# Editing a nanobody against the immunity protein Imm1

The surface this nanobody covers on the bacterial immunity protein Imm1 is a stretch of β-strands bordered by loops and a little helix, with a mix of charged, aromatic and small side chains. Every structure and outcome here is computed, with no binding measurement behind it.

Target sequence: MSQPWVILTRRYGGDTRSPSVAQLAEAVAELYHEILPGMTENDYAEHGAASLCHGFDDGPMYVLEVDRLREVTWEEWGDQDYEQELAPPRRMREVTEDQALRLWSWLAEGQIDRVRSLPWE

Starting nanobody: QVQLVESGGGLVQAGGSLRLSCAASGNIYSIYIMGWYRQTPGSQRELVATIFYARGKSAGNTNYVDSVKGRFTISGDNAKNTVYLQMSSLKPEDTAVYYCNLKTIDKGTRIRYSYWGQGTQVTVSS

The two are predicted to dock like this:
């Protein structure tokens, strides 16, 4: 039987499997607010997004990308290699930090239908 | 090193047309979104149009801001890492600096990258 998995990939890379709510919140906050010593404006421009994947072994994968422009993209894939699109990708703009965290929390919990039913553009 | 080269901006009369293009060079991984944004002084950069590409399909899913629907058309050539914006029925309100944007993913690491052009001025006179 397929096994669900959840992976957070932060803007600098590295996968966090089964992220806690605190880890999700930290990743949203760094997208929206953080200025760290040693980071350049180019680093923030090029590394402006993080993603959360909820997938199933040999099955579909659902992705929410959050970026520093406060835009969120919802993606539905039939594979884990980004090859079979199951539905047109959808976008939401002007997403607040709290909304982004809520979206990621719902996806982490496997609430796929709830996320899909939001008023995407 | 990734470079985005924009062209096609300029001065045009209201009702006129322009075609913007943007080509990327360098090692950019897999493009999944191509887009155009615009910005006026004192405002935040706003989305104009995006197009999703998956696995070499000729036409991706498109999204437009309401103010340009029916007047602007985004298209791309994924094989050449190039995105276009055909702008018609231009209005003075379309005056802005237009920036191309490519969003890419390194599928091996799941890291997503965003590359921006330096912008090209579009000015629409009445």

Numbering runs sequentially along each chain, without an antibody scheme. Each round edits the reference, meaning the best design so far. Edited residues always belong to the binder.

## Round 1: T50W, R110Y, I111T

Q: Thr50 in CDR2 grazes target Arg91. In CDR3, Arg110 lies on target Ile7 and Thr9 and forms a salt bridge with Asp15, while Ile111 covers target Gly13. Would skipping T50W, R110Y and I111T mean missing a better binder?

A: No, predicted binding declines sharply, and the start remains the reference. No reliable pose emerges. Losing a charge pair or crowding in a tryptophan could each be responsible.

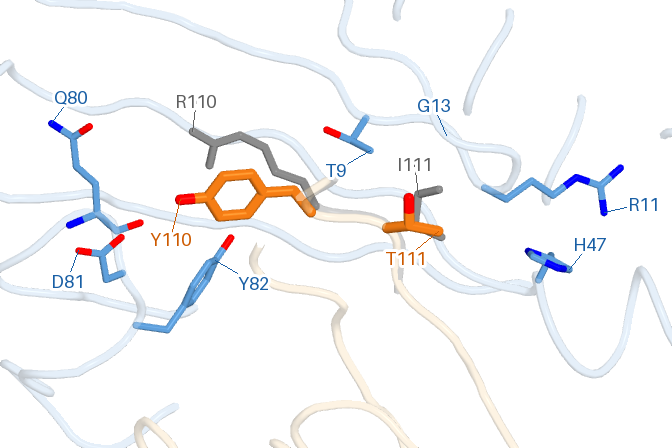
R110Y and I111T overlaid on the reference pose near target Thr9 and Gly13, with old side chains gray, new ones orange and target residues blue. Only one of the repeated predictions is pictured each time, with dashes for its possible hydrogen bonds; a bond that most other predictions lack is treated as absent in the text.

## Round 2: F52I, K107W

Q: Phe52 in CDR2 rests on target Thr73 and Pro89. Lys107 in CDR3 touches target Tyr82 and hydrogen-bonds to the Asp81 backbone. Say we introduce F52I and K107W: gain, loss or no real change?

A: A large predicted loss, so neither is kept. The variant cannot be placed with confidence. Isoleucine lacks the flat ring, and tryptophan may not fit where a flexible lysine does.

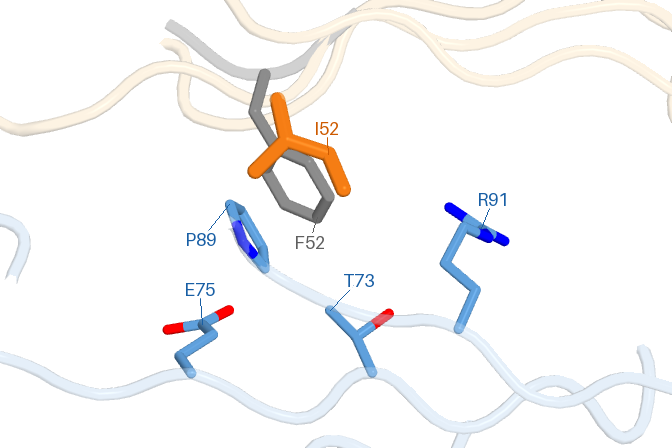
F52I overlaid on the reference pose near target Thr73 and Pro89.

## Round 3: F52I, I105P

Q: Phe52 meets target Thr73 and Pro89, and Ile105 in CDR3 leans on target Tyr82. Is F52I with I105P harmful or helpful?

A: Very harmful in the prediction, with no dependable pose, and both are discarded. The recurring F52I is a suspect, though proline could independently distort CDR3 by restricting its backbone.

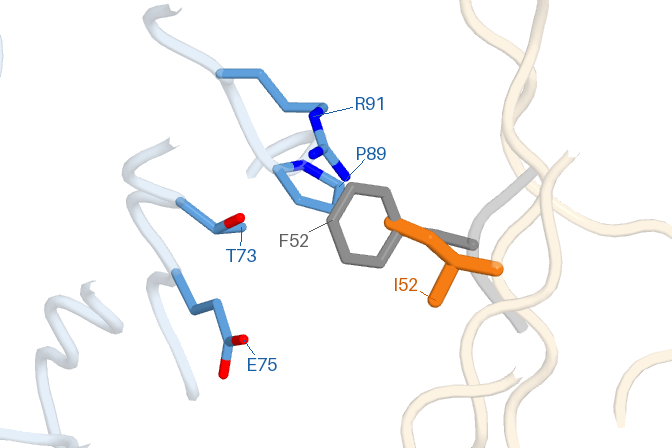
F52I laid onto the reference pose beside target Thr73, Glu75 and Pro89.

## Round 4: T109A, Y113K

Q: In CDR3, Thr109 brushes target Thr9 and Asp15, and Tyr113 sits against target His47. How do T109A and Y113K affect affinity?

A: Predicted affinity decreases greatly, and the reference stands. The pose is too uncertain to read, but lysine may be a poor substitute for an aromatic ring against histidine.

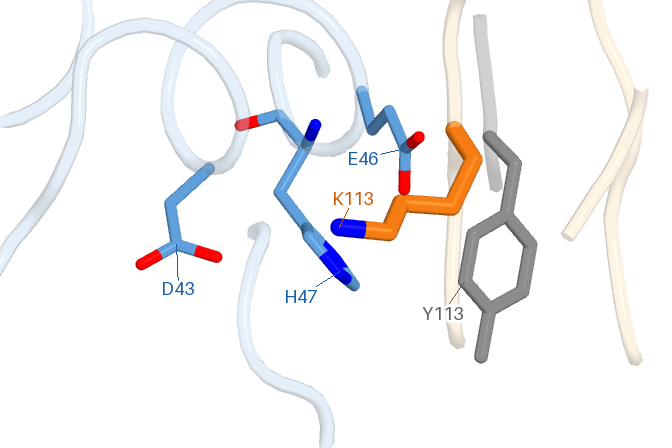
Y113K overlaid on the reference pose near target Asp43, Glu46 and His47.

## Round 5: Y32R, R55N

Q: Tyr32 in CDR1 touches and hydrogen-bonds to target Glu65, and Arg55 in CDR2 forms a salt bridge with target Glu83. Do Y32R and R55N make a better binder?

A: Yes, they are predicted to, and this becomes the reference. Arg32 forms salt bridges with target Glu65 and Glu75, while Asn55 still touches target Glu83 without the charge pairing. Positive charge may be worth more at these strand glutamates than at the loop, although neither edit is tested alone.

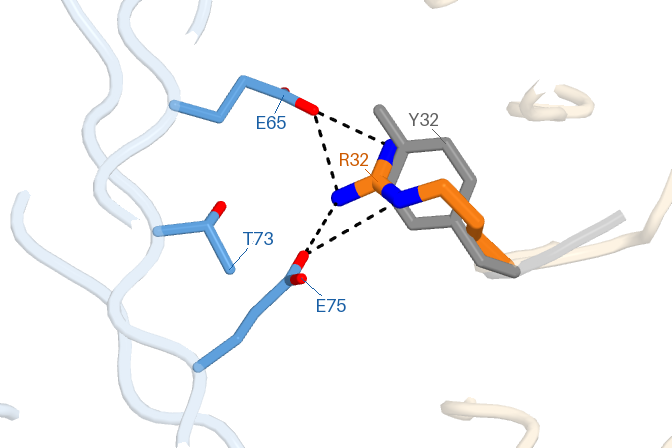
Y32R with target Glu65, Thr73 and Glu75.

## Round 6: I33R, T50Q

Q: Ile33 in CDR1 and Thr50 in CDR2 only skim target Arg91. Would skipping I33R and T50Q mean missing a better binder?

A: Yes, predicted binding improves, and both join the reference. Arg33 pairs with target Glu65 and lies against Thr73, hydrogen-bonding to it, while Gln50 stays marginal. Binder Arg32 gives up its bridge to target Glu65, and framework Tyr37 its hydrogen bond to target Arg91. The new arginine's contacts plausibly outweigh those losses.

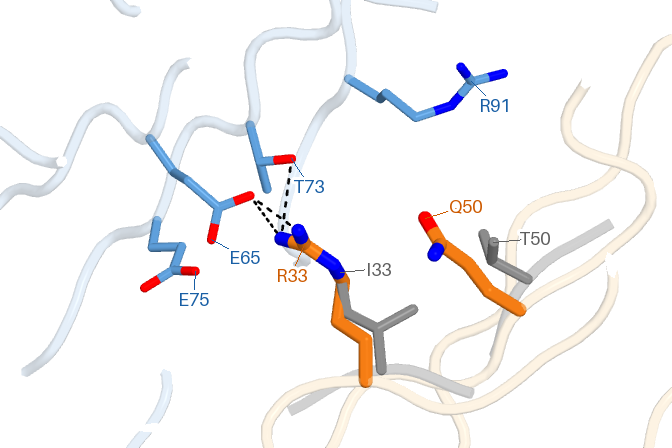
I33R and T50Q with target Glu65, Thr73 and Arg91.

## Round 7: R32Y, A54K, R110Q

Q: Arg32 now lies against target Trp77 and Tyr82, Ala54 in CDR2 against target Trp77 and Glu85, and Arg110 against target Ile7, Thr9 and Asp15. Suppose we make R32Y, A54K and R110Q: gain, loss or no real change?

A: A large computed loss, with no trustworthy pose, so none is kept. Glutamine cannot form the salt bridge to target Asp15, and lysine may overfill alanine's space.

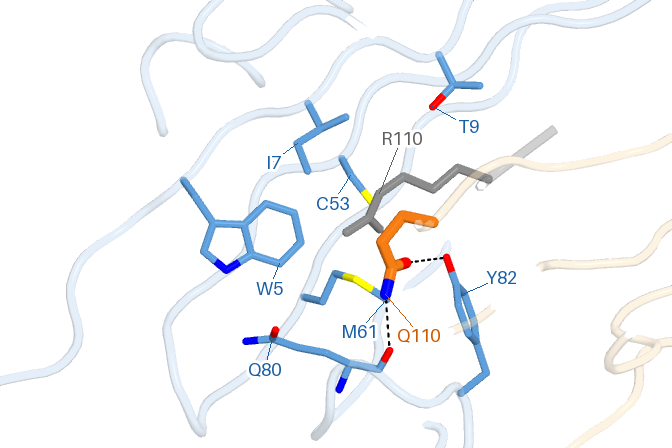
R110Q with target Trp5, Ile7 and Thr9.

## Round 8: R32K, R112N, S114M

Q: Arg32 touches target Trp77 and Tyr82. In CDR3, Arg112 contacts target Ser51 and bridges to Glu65 and Glu75, while Ser114 bonds backbone to backbone with target Glu46. Are R32K, R112N and S114M harmful or helpful?

A: Helpful, by prediction, and all enter the reference. Lys32 takes up salt bridges to target Glu65 and Glu75 as Asn112 recedes to light contact. Met114 keeps the backbone bond and adds packing against target Gly48 and Asp67. That packing, or less crowding of positive charges around the glutamates, may explain the gain.

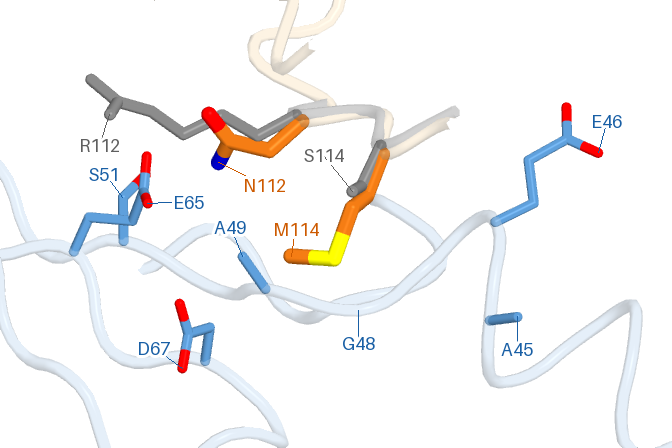
R112N and S114M with target Glu46, Gly48, Glu65 and Asp67.

## Round 9: K32R, Q50T, F52H

Q: Lys32 pairs with target Glu65 and Glu75, Gln50 grazes target Arg91, and Phe52 covers target Pro89. Do K32R, Q50T and F52H make a better binder?

A: No, a much worse one is predicted, and the reference holds. Arg32 rests on target Tyr82 without the salt bridges, Thr50 hydrogen-bonds to target Arg91, and His52 still meets target Pro89. The lost charge pairing and a more polar ring are both plausible causes.

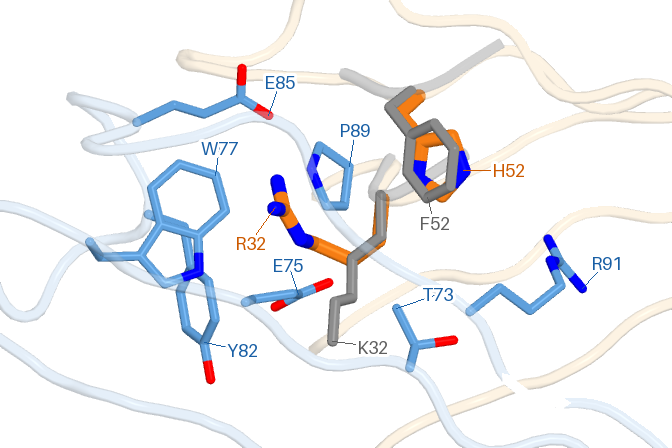
K32R and F52H with target Glu75, Tyr82 and Pro89.

## Round 10: Y53F, R110G

Q: Tyr53 in CDR2 skims target Trp77 and Glu85, while Arg110 spans target Ile7 and Thr9 and pairs with Asp15. What do Y53F and R110G do to affinity?

A: Modelled affinity falls steeply, and neither is retained. Phe53 makes no consistent contact, and Gly110 merely brushes target Thr9 and Ser51. Removing arginine's packing and charge seems the likelier cause, though binder Arg33 and Ala54 also lose contacts.

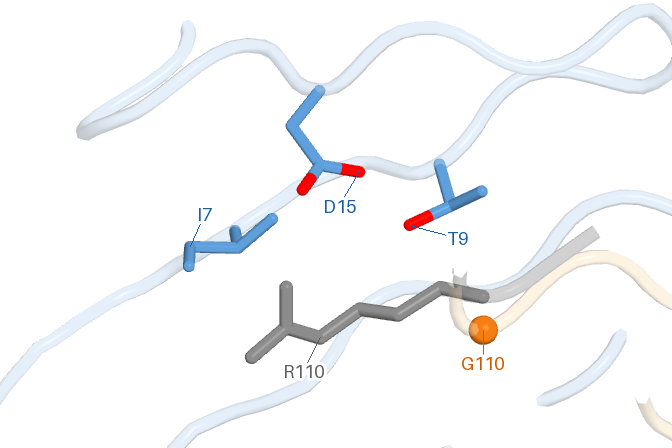
R110G with target Ile7, Thr9 and Asp15.

## Round 11: K32A, N55L, A59Y

Q: Lys32 bridges to target Glu65 and Glu75. In CDR2, Asn55 shares a backbone hydrogen bond with target Tyr82 and touches Glu83, while Ala59 just reaches target Glu85. Would skipping K32A, N55L and A59Y mean missing a better binder?

A: No, expected binding declines severely, so they are dropped. No pose is convincing. Alanine's inability to pair with the glutamates is a reasonable suspect.

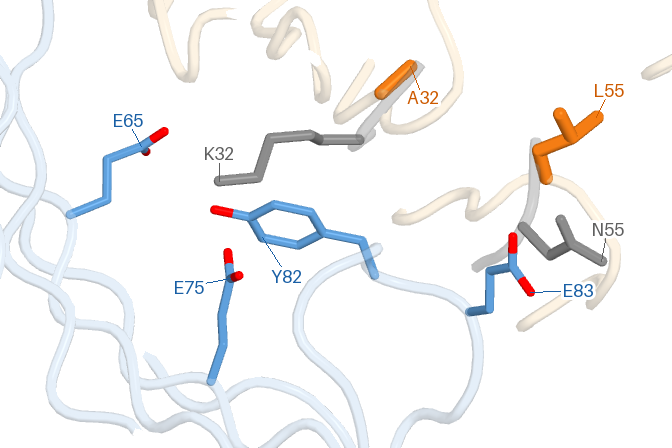
N55L and K32A with target Glu65, Glu75, Tyr82 and Glu83.

## Round 12: Q50T, N112R, M114D

Q: Gln50 grazes target Arg91, and Asn112 skims the target around Ser51. Met114 lies on target Gly48 and Asp67, its backbone bonded to Glu46. Say we introduce Q50T, N112R and M114D: gain, loss or no real change?

A: A predicted loss, leaving the reference unchanged. Thr50 hydrogen-bonds to target Arg91. Arg112 regains target Glu65 and Glu75, but binder Lys32 loses its bridge to the former and Arg33 to the latter, suggesting competition. Asp114 keeps the backbone bond yet puts negative charge against target Glu46, which is probably unfavorable.

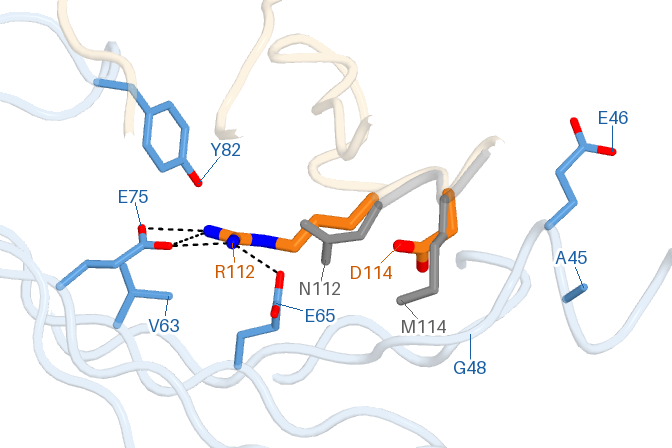
N112R and M114D with target Glu46, Glu65 and Glu75.

## Round 13: A54G, I111V

Q: Ala54 nestles against target Trp77 and Glu85, and Ile111 against target Gly13. Are A54G and I111V harmful or helpful?

A: Harmful, as modelled, and neither is kept. Gly54 scarcely reaches target Glu85, and Val111 only brushes target Thr9 and Gly13. Binder Asn55 loses its hold on target Tyr82 and Glu83, while binder Lys107 gains contacts there. Trimming these side chains probably loosens the fit.

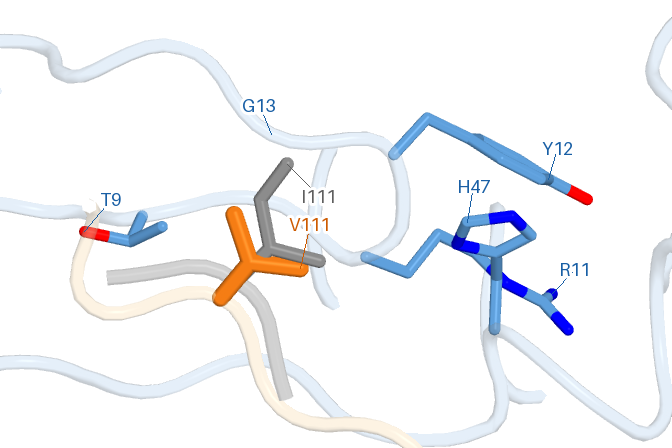
I111V with target Thr9, Tyr12 and Gly13.

## Round 14: F52M, I111V

Q: Phe52 rests on target Pro89, and Ile111 on target Gly13. How do F52M and I111V affect affinity?

A: Computed affinity decreases sharply, and the reference stays. Met52 still meets target Pro89, Val111 again falls short, and binder Asn55 and Asn61 lose contacts. The shared I111V may contribute, and the steeper fall than in round 13 suggests that methionine replaces the ring poorly.

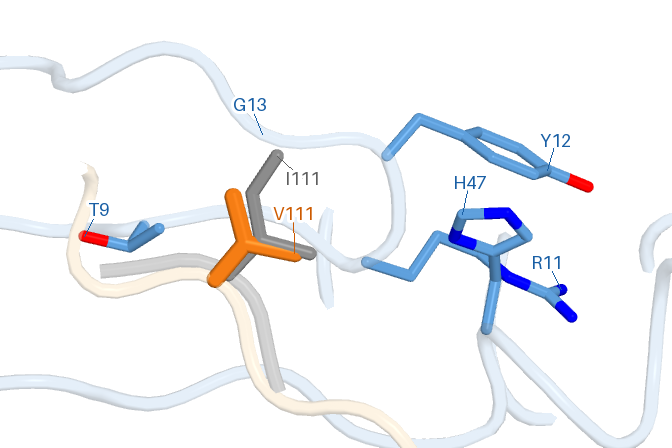
I111V with target Arg11, Gly13 and His47.

## Round 15: Y113F, M114Q

Q: Tyr113 lies against target Glu46 and His47, and Met114 against target Gly48 and Asp67. Do Y113F and M114Q make a better binder?

A: No, the prediction is far worse, and both are set aside. Phe113 retains only target His47. Gln114 keeps the backbone bond to target Glu46, leans on that residue and hydrogen-bonds to the target's Ala45 backbone. Methionine's lost packing may matter, but the contacts do not explain so large a drop.

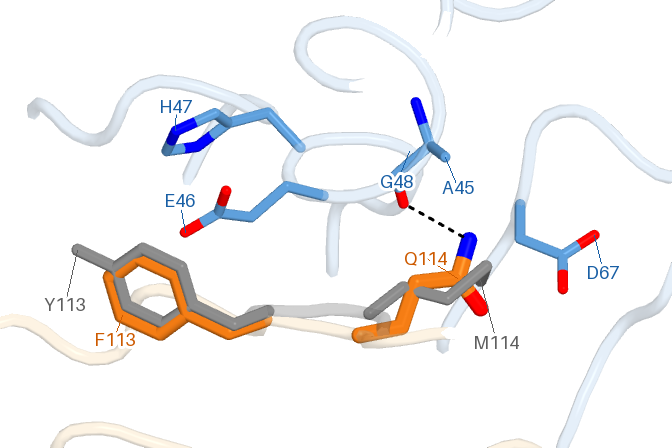
M114Q and Y113F with target Ala45, Glu46, His47 and Asp67.

## What Imm1 wants from a binder

The best design comes from round 8 and carries Y32K, I33R, T50Q, R55N, R112N and S114M relative to the start. It is predicted to bind far better than the starting nanobody, with a confidently modelled interface.

Final sequence: QVQLVESGGGLVQAGGSLRLSCAASGNIYSIKRMGWYRQTPGSQRELVAQIFYANGKSAGNTNYVDSVKGRFTISGDNAKNTVYLQMSSLKPEDTAVYYCNLKTIDKGTRINYMYWGQGTQVTVSS

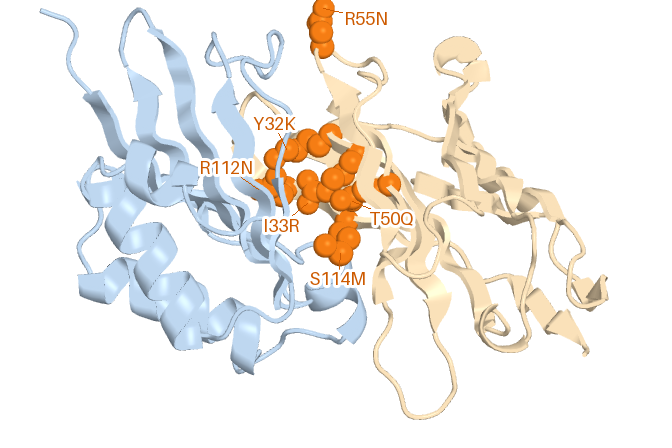
The whole final complex, with the target pale blue, the binder pale orange and side chains that differ from the start as orange spheres.

Because edits always come in groups, preferences at single positions are inferences. The predictions favor positive charge from CDR1, as Lys32 and Arg33, facing target Glu65 and Glu75, together with a smaller, neutral residue at binder position 112. They also favor keeping Arg110 for target Asp15.

Around these charges, they favor close packing: Phe52 on target Pro89, Ala54 on target Trp77, Ile105 on target Tyr82, Ile111 on target Gly13, Tyr113 on target His47, and Met114 on target Gly48 and Asp67. Framework Tyr37 and Trp116, never edited here, cover target Leu69.

The predictions argue against crowding another positive side chain onto the same glutamates, placing an acid beside target Glu46, replacing Phe52 or Tyr113, and shortening hydrophobic side chains that already fit.